# Designing a nanobody against a YafQ family toxin

The starting design was a 113-residue nanobody set against a YafQ family toxin from a type II toxin-antitoxin system of Lacticaseibacillus. The structures and binding effects described here may be plausible, but all were computed, not measured.

Target: MSLLKLKYTHSAKKQLKKINLSSEDKDCLEKCLDSLCVGKELPKRYHDHSLSGNWINHREFHLRPNLLVIYSIDGEELILTVVAVGRHHNLLGI

Starting nanobody: EVQLVESGGGVVQPGGSLRLSCVASRINYRLPFVAWYRQTPGNQRDWLATITNNGRTAYADSVKGRFTVSRDNAKNTVYLQMNSLRPEDTALYYCRDGIKGYWGQGTLVTVSS

Modelled complex:
Amino acid sequence: MSLLKLKYTHSAKKQLKKINLSSEDKDCLEKCLDSLCVGKELPKRYHDHSLSGNWINHREFHLRPNLLVIYSIDGEELILTVVAVGRHHNLLGI
Amino acid sequence: EVQLVESGGGVVQPGGSLRLSCVASRINYRLPFVAWYRQTPGNQRDWLATITNNGRTAYADSVKGRFTVSRDNAKNTVYLQMNSLRPEDTALYYCRDGIKGYWGQGTLVTVSS
């Protein structure tokens, strides 16, 4: 039962296609996003936290230790947008 | 910095009811997408229910039918109505801002036979 509409940016879709996640990682990602879309906090192992600087108003979690998912939530429109997916060093260069 | 503040906890007999409240520490901070959790010693916080700014709701199966989340936007307050309380509902109850991730300090609910 979702409270937020899930969207992906064009770049996030391209990044996911390039990464080509395993079945297990796709399932894990789906479960994490489903949880966020009903207002659940993710399990601590995902290290979900707010970002700052150029990523103000965005959050990230670690799908795997070196595989990040960056997202934002528009609380007025009730949309969760996945903005970027990638390795830690690739995403820091925004 | 904004903190959320829970209130309304107390001691109640099994089968009883309590209503918890959640407000922001800052008068001008409008509560957004808010979730309720509970925690017992030695365990992680369990999600219970969420309410959106426009009143849509979701519930964990464990509390569905017994708990109701609601909001009064004029008072900038979110509520958790807990009915048919059981000893296993004894916990520290928290509200959380689903946008910024702000937490409260919690309010204790004790259900004792």

Residues are numbered sequentially along each chain, not by an antibody convention. The nanobody's Phe33, Thr50, Thr52, Arg56 and Ala58 gathered around the target's Leu3. Its framework also took part: Trp47 lay against target Val38 and Lys40, and Tyr37 and Trp103 against Glu41. In CDR3, Arg96 met target Glu41, Ile99 touched Ile73 and Gly75, and Lys100 hydrogen-bonded to Asn57.

Each trial made one or more replacements in the best design so far, called the parent.

## Trial 1: threonine 50 to histidine, alanine 58 to histidine

Histidines at 50 and 58: a far worse predicted binder. Both original CDR2 residues had rested on target Leu3, and Thr50 had also touched Val38 and hydrogen-bonded to its backbone. The variant could not be placed reliably, perhaps because bulky polar rings fitted this nonpolar patch poorly.

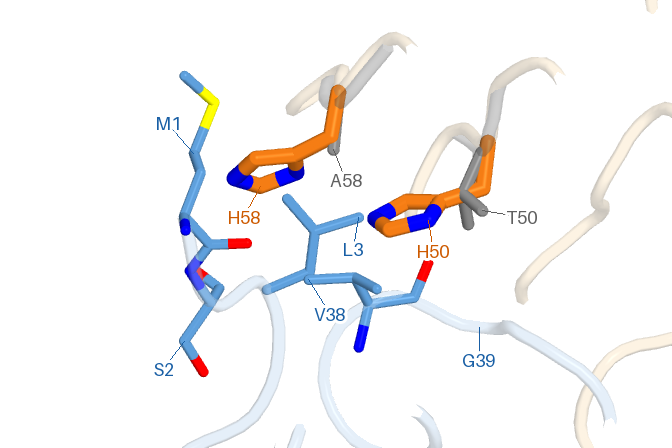
Histidines 50 and 58 overlaid on the parent's pose near target Leu3 and Val38, with old side chains gray, new ones orange and target residues blue. Only one of the repeated predictions is pictured each time, with dashes for its possible hydrogen bonds; the text counts only contacts that most of the models share.

## Trial 2: phenylalanine 33 to valine

The Val33 variant's predicted binding outperformed the parent's. In CDR1, Phe33 had pressed against target Leu3, Leu4, Val38 and Gly39, whereas valine only grazed Leu4 and Leu78. Binder Pro32 gained contact with target Gly75, although hydrogen bonds from Tyr37 to target Gly39 and Asn53 to target Glu76 disappeared. The large ring may have hindered seating. This variant became the parent.

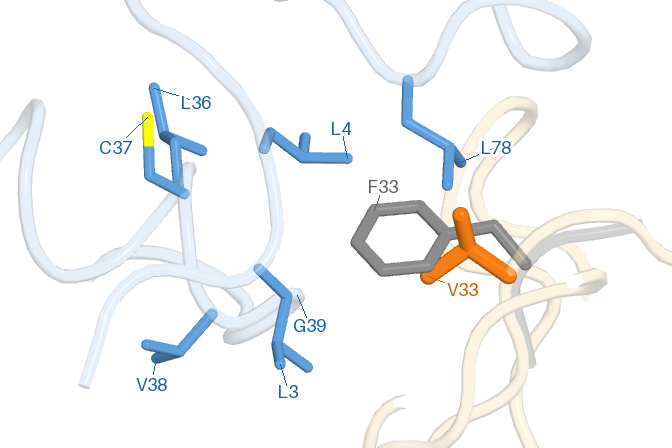
Phenylalanine 33 to valine, among target Leu3, Leu4, Val38, Gly39 and Leu78.

## Trial 3: threonine 52 to tyrosine, asparagine 53 to valine, asparagine 54 to tryptophan

With Tyr52, Val53 and Trp54 in place, binding was presumably much reduced. In the parent's CDR2, Thr52 lay between target Leu3 and Leu78, Asn53 bonded to the Gly75 backbone, and Asn54 brushed Leu78. No dependable pose emerged. The aromatic rings may have crowded the leucines, but no replacement was tested alone.

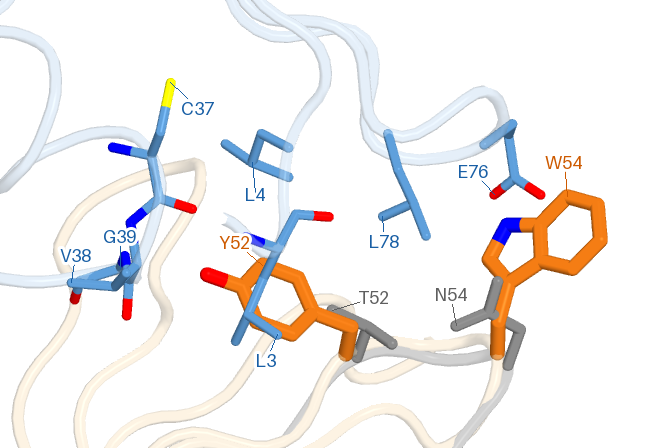
Tyrosine 52 and tryptophan 54 overlaid on the parent's pose near target Leu3 and Leu78.

## Trial 4: alanine 35 to histidine, alanine 58 to serine

Note on His35 and Ser58: they sharply weakened predicted affinity. Ala35 had just reached target Gly39, while Ala58 had nestled against Met1 and Leu3. The variant's position was uncertain. Histidine may have lacked room, or serine's hydroxyl may have suited its nonpolar neighbors poorly.

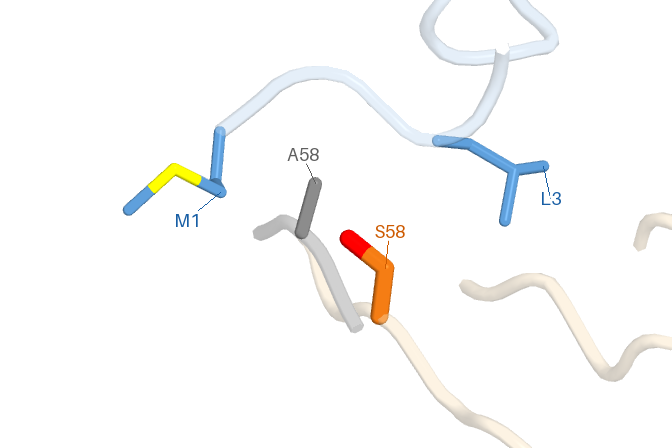
Alanine 58 to serine, beside target Met1 and Leu3.

## Trial 5: tyrosine 59 to isoleucine, arginine 96 to glycine

Ile59 with Gly96: a much worse binder, by prediction. Binder Tyr59 had skimmed target Met1, and Arg96 had leaned on Glu41, though near the like-charged target Arg59. Neither new residue kept a stable contact. Binder Tyr37 moved against Glu41 and Arg45 formed a salt bridge with it, evidently without compensating.

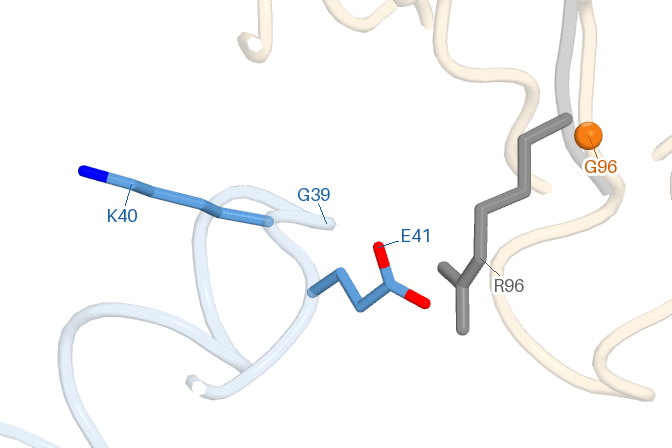
Arginine 96 to glycine, near target Gly39, Lys40 and Glu41.

## Trial 6: arginine 96 to lysine, glycine 98 to serine

The Lys96 and Ser98 variant's modelled binding underperformed the parent's. Lysine turned arginine's contact with target Glu41 into a salt bridge. Serine bonded to the target's Gly39 backbone, where glycine had merely brushed Ile73. Binder Trp47 gained target Val38, but Pro32 left Gly75 and Lys100 lost its bond to Asn57. Attractive local bonds may have come at the cost of the wider fit.

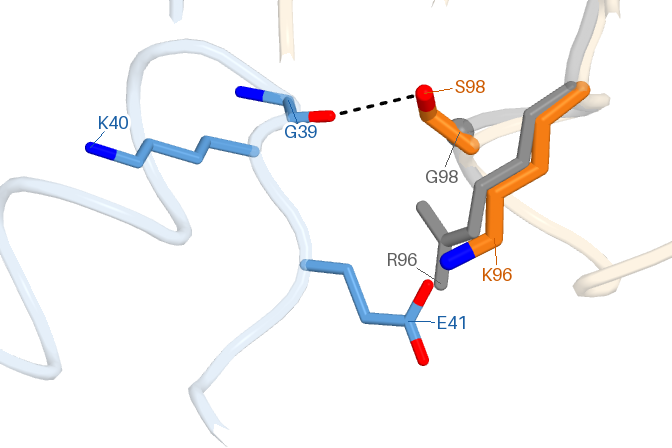
Arginine 96 to lysine and glycine 98 to serine, near target Gly39 and Glu41.

## Trial 7: arginine 56 to valine, isoleucine 99 to tryptophan

With Val56 and Trp99 introduced, binding was expected to fall steeply. Arg56 had lain along target Leu3 and hydrogen-bonded to the Ser2 and Leu3 backbone, which valine's side chain cannot do. Ile99 had fitted against target Ile73 and Gly75, where tryptophan may be too large. Without a trustworthy pose, both explanations remained tentative.

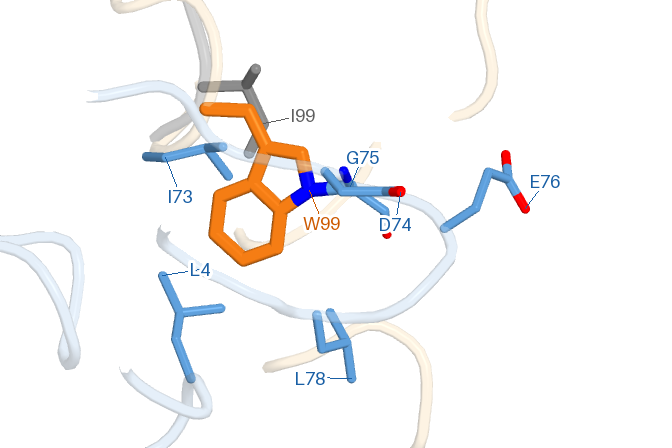
Isoleucine 99 to tryptophan, near target Ile73 and Gly75.

## Trial 8: alanine 35 to glutamine, threonine 57 to methionine, arginine 96 to asparagine

Note on Gln35, Met57 and Asn96: they greatly weakened computed affinity. Ala35 and Thr57 had made only light contact with target Gly39 and Leu3, respectively, and Arg96 had rested on Glu41. No convincing complex was found. Enlarging position 35 was again a suspect, as was removing the positive charge beside Glu41.

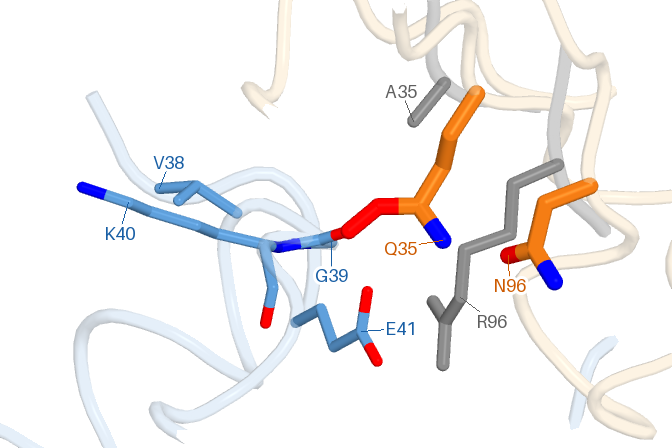
Alanine 35 to glutamine and arginine 96 to asparagine, near target Gly39 and Glu41.

## Trial 9: tyrosine 59 to histidine, glycine 98 to serine, isoleucine 99 to lysine

His59, Ser98 and Lys99: a far worse binder in the prediction. Histidine gave up tyrosine's faint contact with target Met1, and serine again bonded to the Gly39 backbone. Lysine retained isoleucine's contact with target Ile73, but both position 99 and Pro32 lost Gly75. Binder Lys100 added a backbone bond to target Ser50. A charge beside nonpolar Ile73 may have been costly.

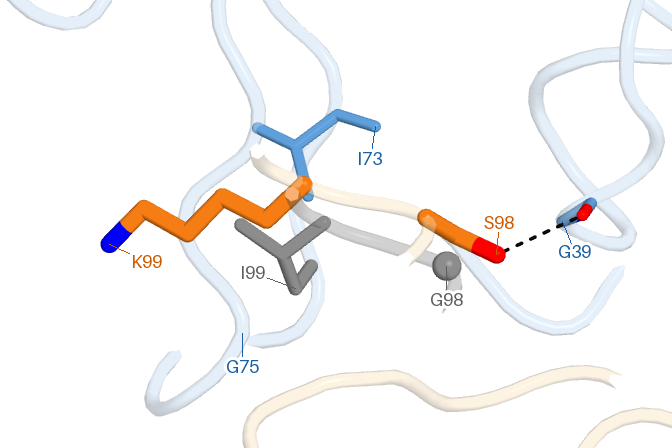
Glycine 98 to serine and isoleucine 99 to lysine, near target Gly39, Ile73 and Gly75.

## Trial 10: proline 32 to phenylalanine, isoleucine 99 to valine

The Phe32 and Val99 variant was predicted to outperform the parent in binding. Proline had touched target Gly75, and the broader phenylalanine covered Glu76 too. Valine kept isoleucine's contact with Ile73 but released Gly75, while binder Asn53 and Asn54 settled against target Leu78. Glycine leaves its backbone accessible, which may suit a flat ring. Both replacements were carried forward.

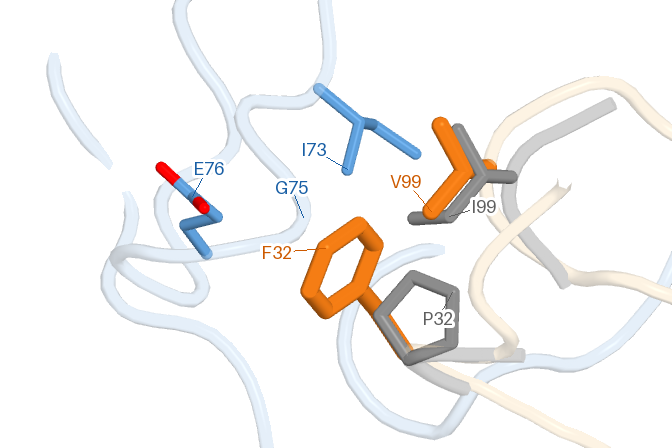
Proline 32 to phenylalanine and isoleucine 99 to valine, near target Ile73, Gly75 and Glu76.

## Trial 11: alanine 58 to leucine, tyrosine 59 to phenylalanine, glycine 98 to arginine

With Leu58, Phe59 and Arg98 applied, binding was presumably reduced a great deal. Leucine extended alanine's contact with target Leu3 to Met1 and Val38, and position 59 still had no lasting partner. Arg98 bonded to the target's Gly39 and Lys40 backbone, and Tyr37 to Gly39. However, binder Asn53 and Asn54 left Leu78, and Arg96 left Glu41. The added bulk may have levered the surfaces apart.

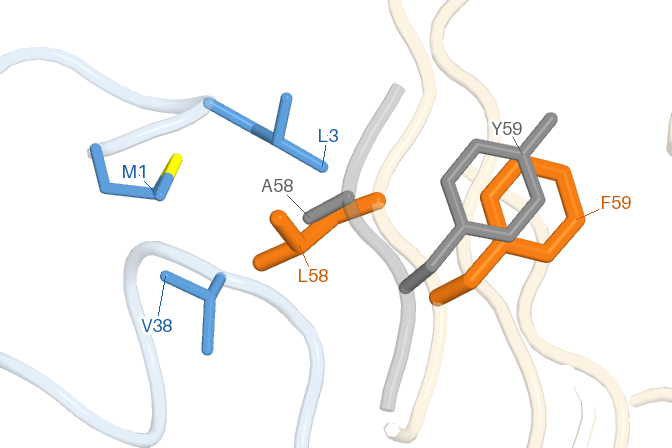
Alanine 58 to leucine and tyrosine 59 to phenylalanine, with target Met1, Leu3 and Val38.

## Trial 12: threonine 52 to valine, asparagine 53 to isoleucine, glycine 98 to alanine

Note on Val52, Ile53 and Ala98: they improved predicted affinity. Val52 kept threonine's contacts with target Leu3 and Leu78, and Ile53 kept asparagine's with Leu78, probably offering the leucines better-matched nonpolar surfaces. Position 98 exchanged a slight touch on target Ile73 for contact with Gly39. Binder Arg56 also gained a bond to the Leu3 backbone. All three replacements entered the parent, their separate contributions unknown.

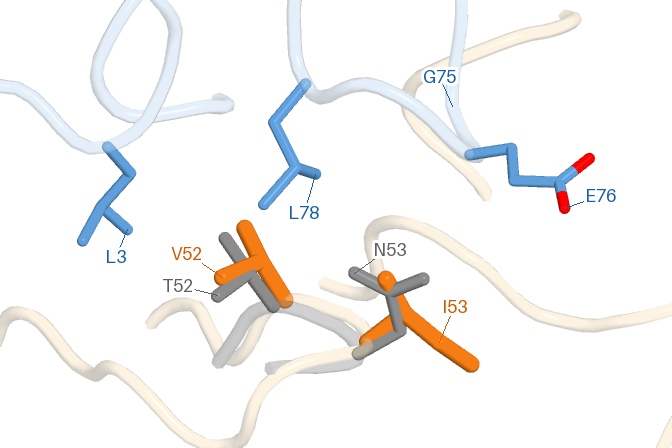
Threonine 52 to valine and asparagine 53 to isoleucine, near target Leu3 and Leu78.

## Trial 13: valine 33 to isoleucine, alanine 35 to aspartate, arginine 56 to leucine

Ile33, Asp35 and Leu56: a considerably worse modelled binder. Ile33 met target Leu3 and Leu78, where valine's contacts had been light, and position 35 moved from Gly39 toward Gly75. Leu56 abandoned the target's N-terminus for Arg59 and Ile73. Binder Thr50 lost contact with Val38, and Trp103 with Glu41. These changes suggested that the whole nanobody had shifted.

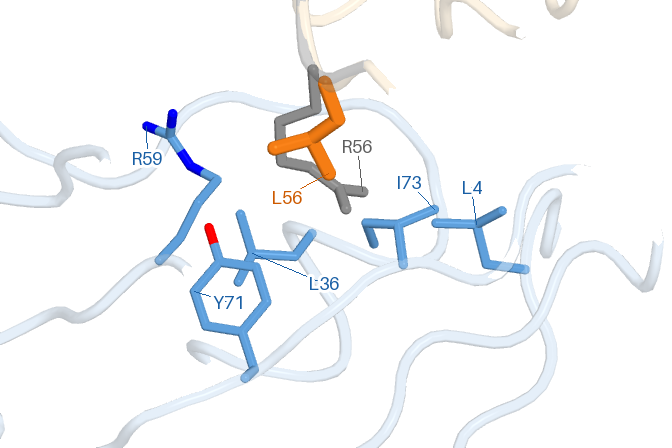
Arginine 56 to leucine near target Arg59 and Ile73, with the parent overlaid on the variant's pose.

## Trial 14: asparagine 54 to aspartate

The Asp54 variant's computed binding roughly paralleled the parent's. Asparagine had grazed target Leu78, and the similarly shaped aspartate sat more closely against it. The new charge formed no salt bridge and seemed to matter little. The parent was retained.

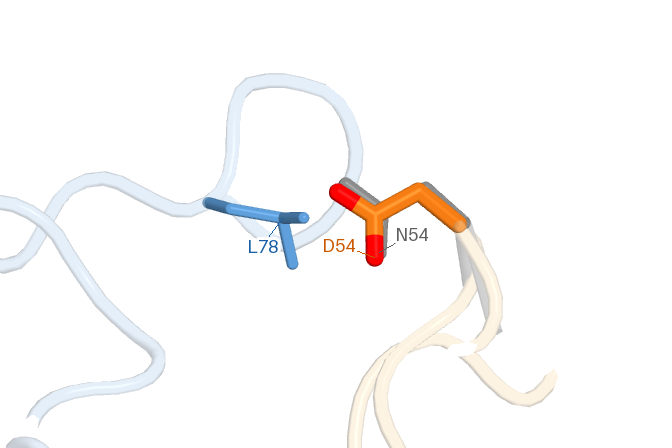
Asparagine 54 to aspartate, beside target Leu78.

## Trial 15: phenylalanine 32 to isoleucine, lysine 100 to arginine

With Ile32 and Arg100 applied, binding was presumably reduced. Isoleucine still touched target Gly75 and Glu76. Arginine preserved the backbone bonds to target Ser50 and Arg59 but lost lysine's hydrogen bond to Asn57. Binder Ile53 also left Leu78. These losses may have outweighed a new salt bridge between binder Arg30 and target Glu76.

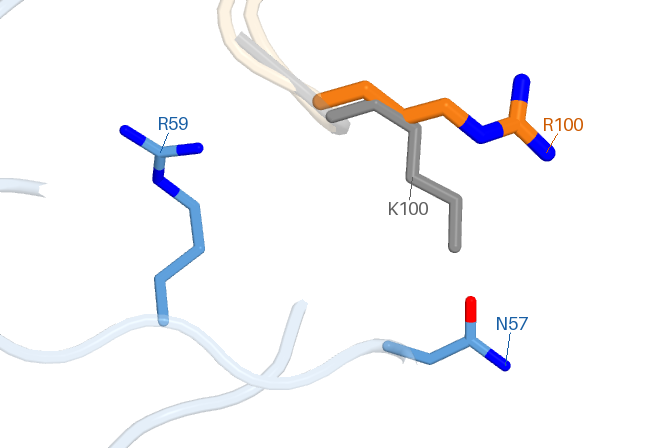
Lysine 100 to arginine, near target Asn57 and Arg59.

## Trial 16: arginine 56 to leucine, lysine 100 to histidine, glycine 101 to glutamate

Note on Leu56, His100 and Glu101: they severely weakened predicted affinity. Leu56 lost arginine's backbone bonds and only skimmed target Leu3, while His100 kept none of lysine's bonds. Glu101 pressed on target Arg59, which glycine had brushed, but brought negative charge near Glu41. Binder Ile53 again left Leu78. Lost bonds and repulsion probably both contributed.

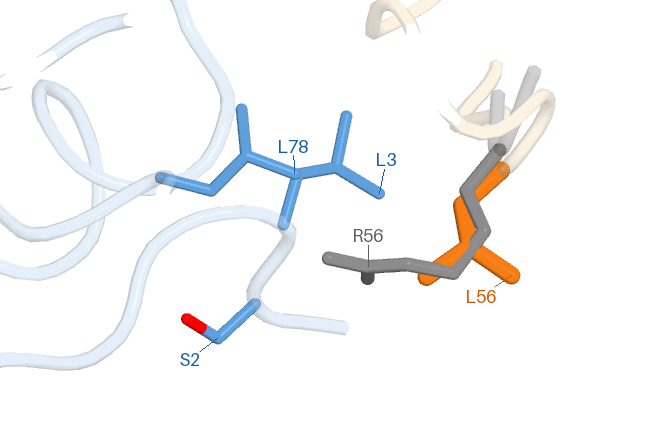
Arginine 56 to leucine, near target Ser2, Leu3 and Leu78.

## What this target wants from a binder

The best design overall came from trial 12 and carried Phe32, Val33, Val52, Ile53, Ala98 and Val99. It had a confidently modelled interface and was predicted to bind far better than the start.

Final nanobody: EVQLVESGGGVVQPGGSLRLSCVASRINYRLFVVAWYRQTPGNQRDWLATIVINGRTAYADSVKGRFTVSRDNAKNTVYLQMNSLRPEDTALYYCRDAVKGYWGQGTLVTVSS

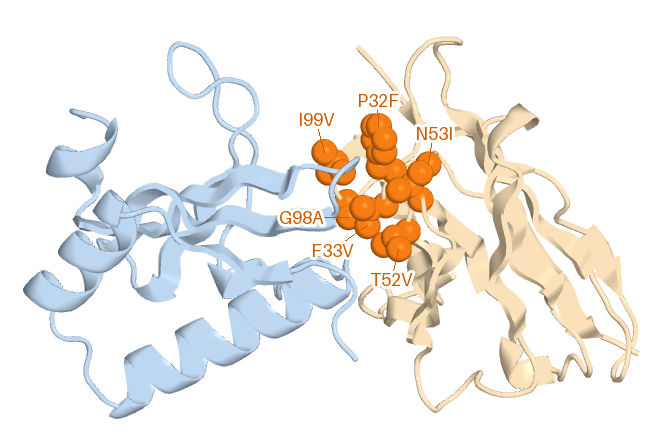
The final complex, with the target pale blue, the nanobody pale orange and side chains changed from the start as orange spheres.

The predictions favored compact nonpolar side chains around the target's leucines: valine at binder positions 33 and 52, and isoleucine at 53. They also favored phenylalanine at 32 over target Gly75 and Glu76, alanine at 98 against Gly39, and valine at 99. Only Val33's benefit was isolated.

The favored designs retained binder Thr50 and Trp47 at target Val38, and Tyr37, Arg96 and Trp103 at Glu41. They also kept Arg56 bonded to the target's N-terminal backbone and Lys100 bonded to Ser50, Asn57 and Arg59.

The predictions disfavored variants with larger residues at binder positions 35, 50 or 58, aromatic rings at 52, 54 or 99, or replacements of Arg56, Arg96 or Lys100, although these always came with other changes. New hydrogen bonds and salt bridges often accompanied weaker predicted binding when established contacts were lost.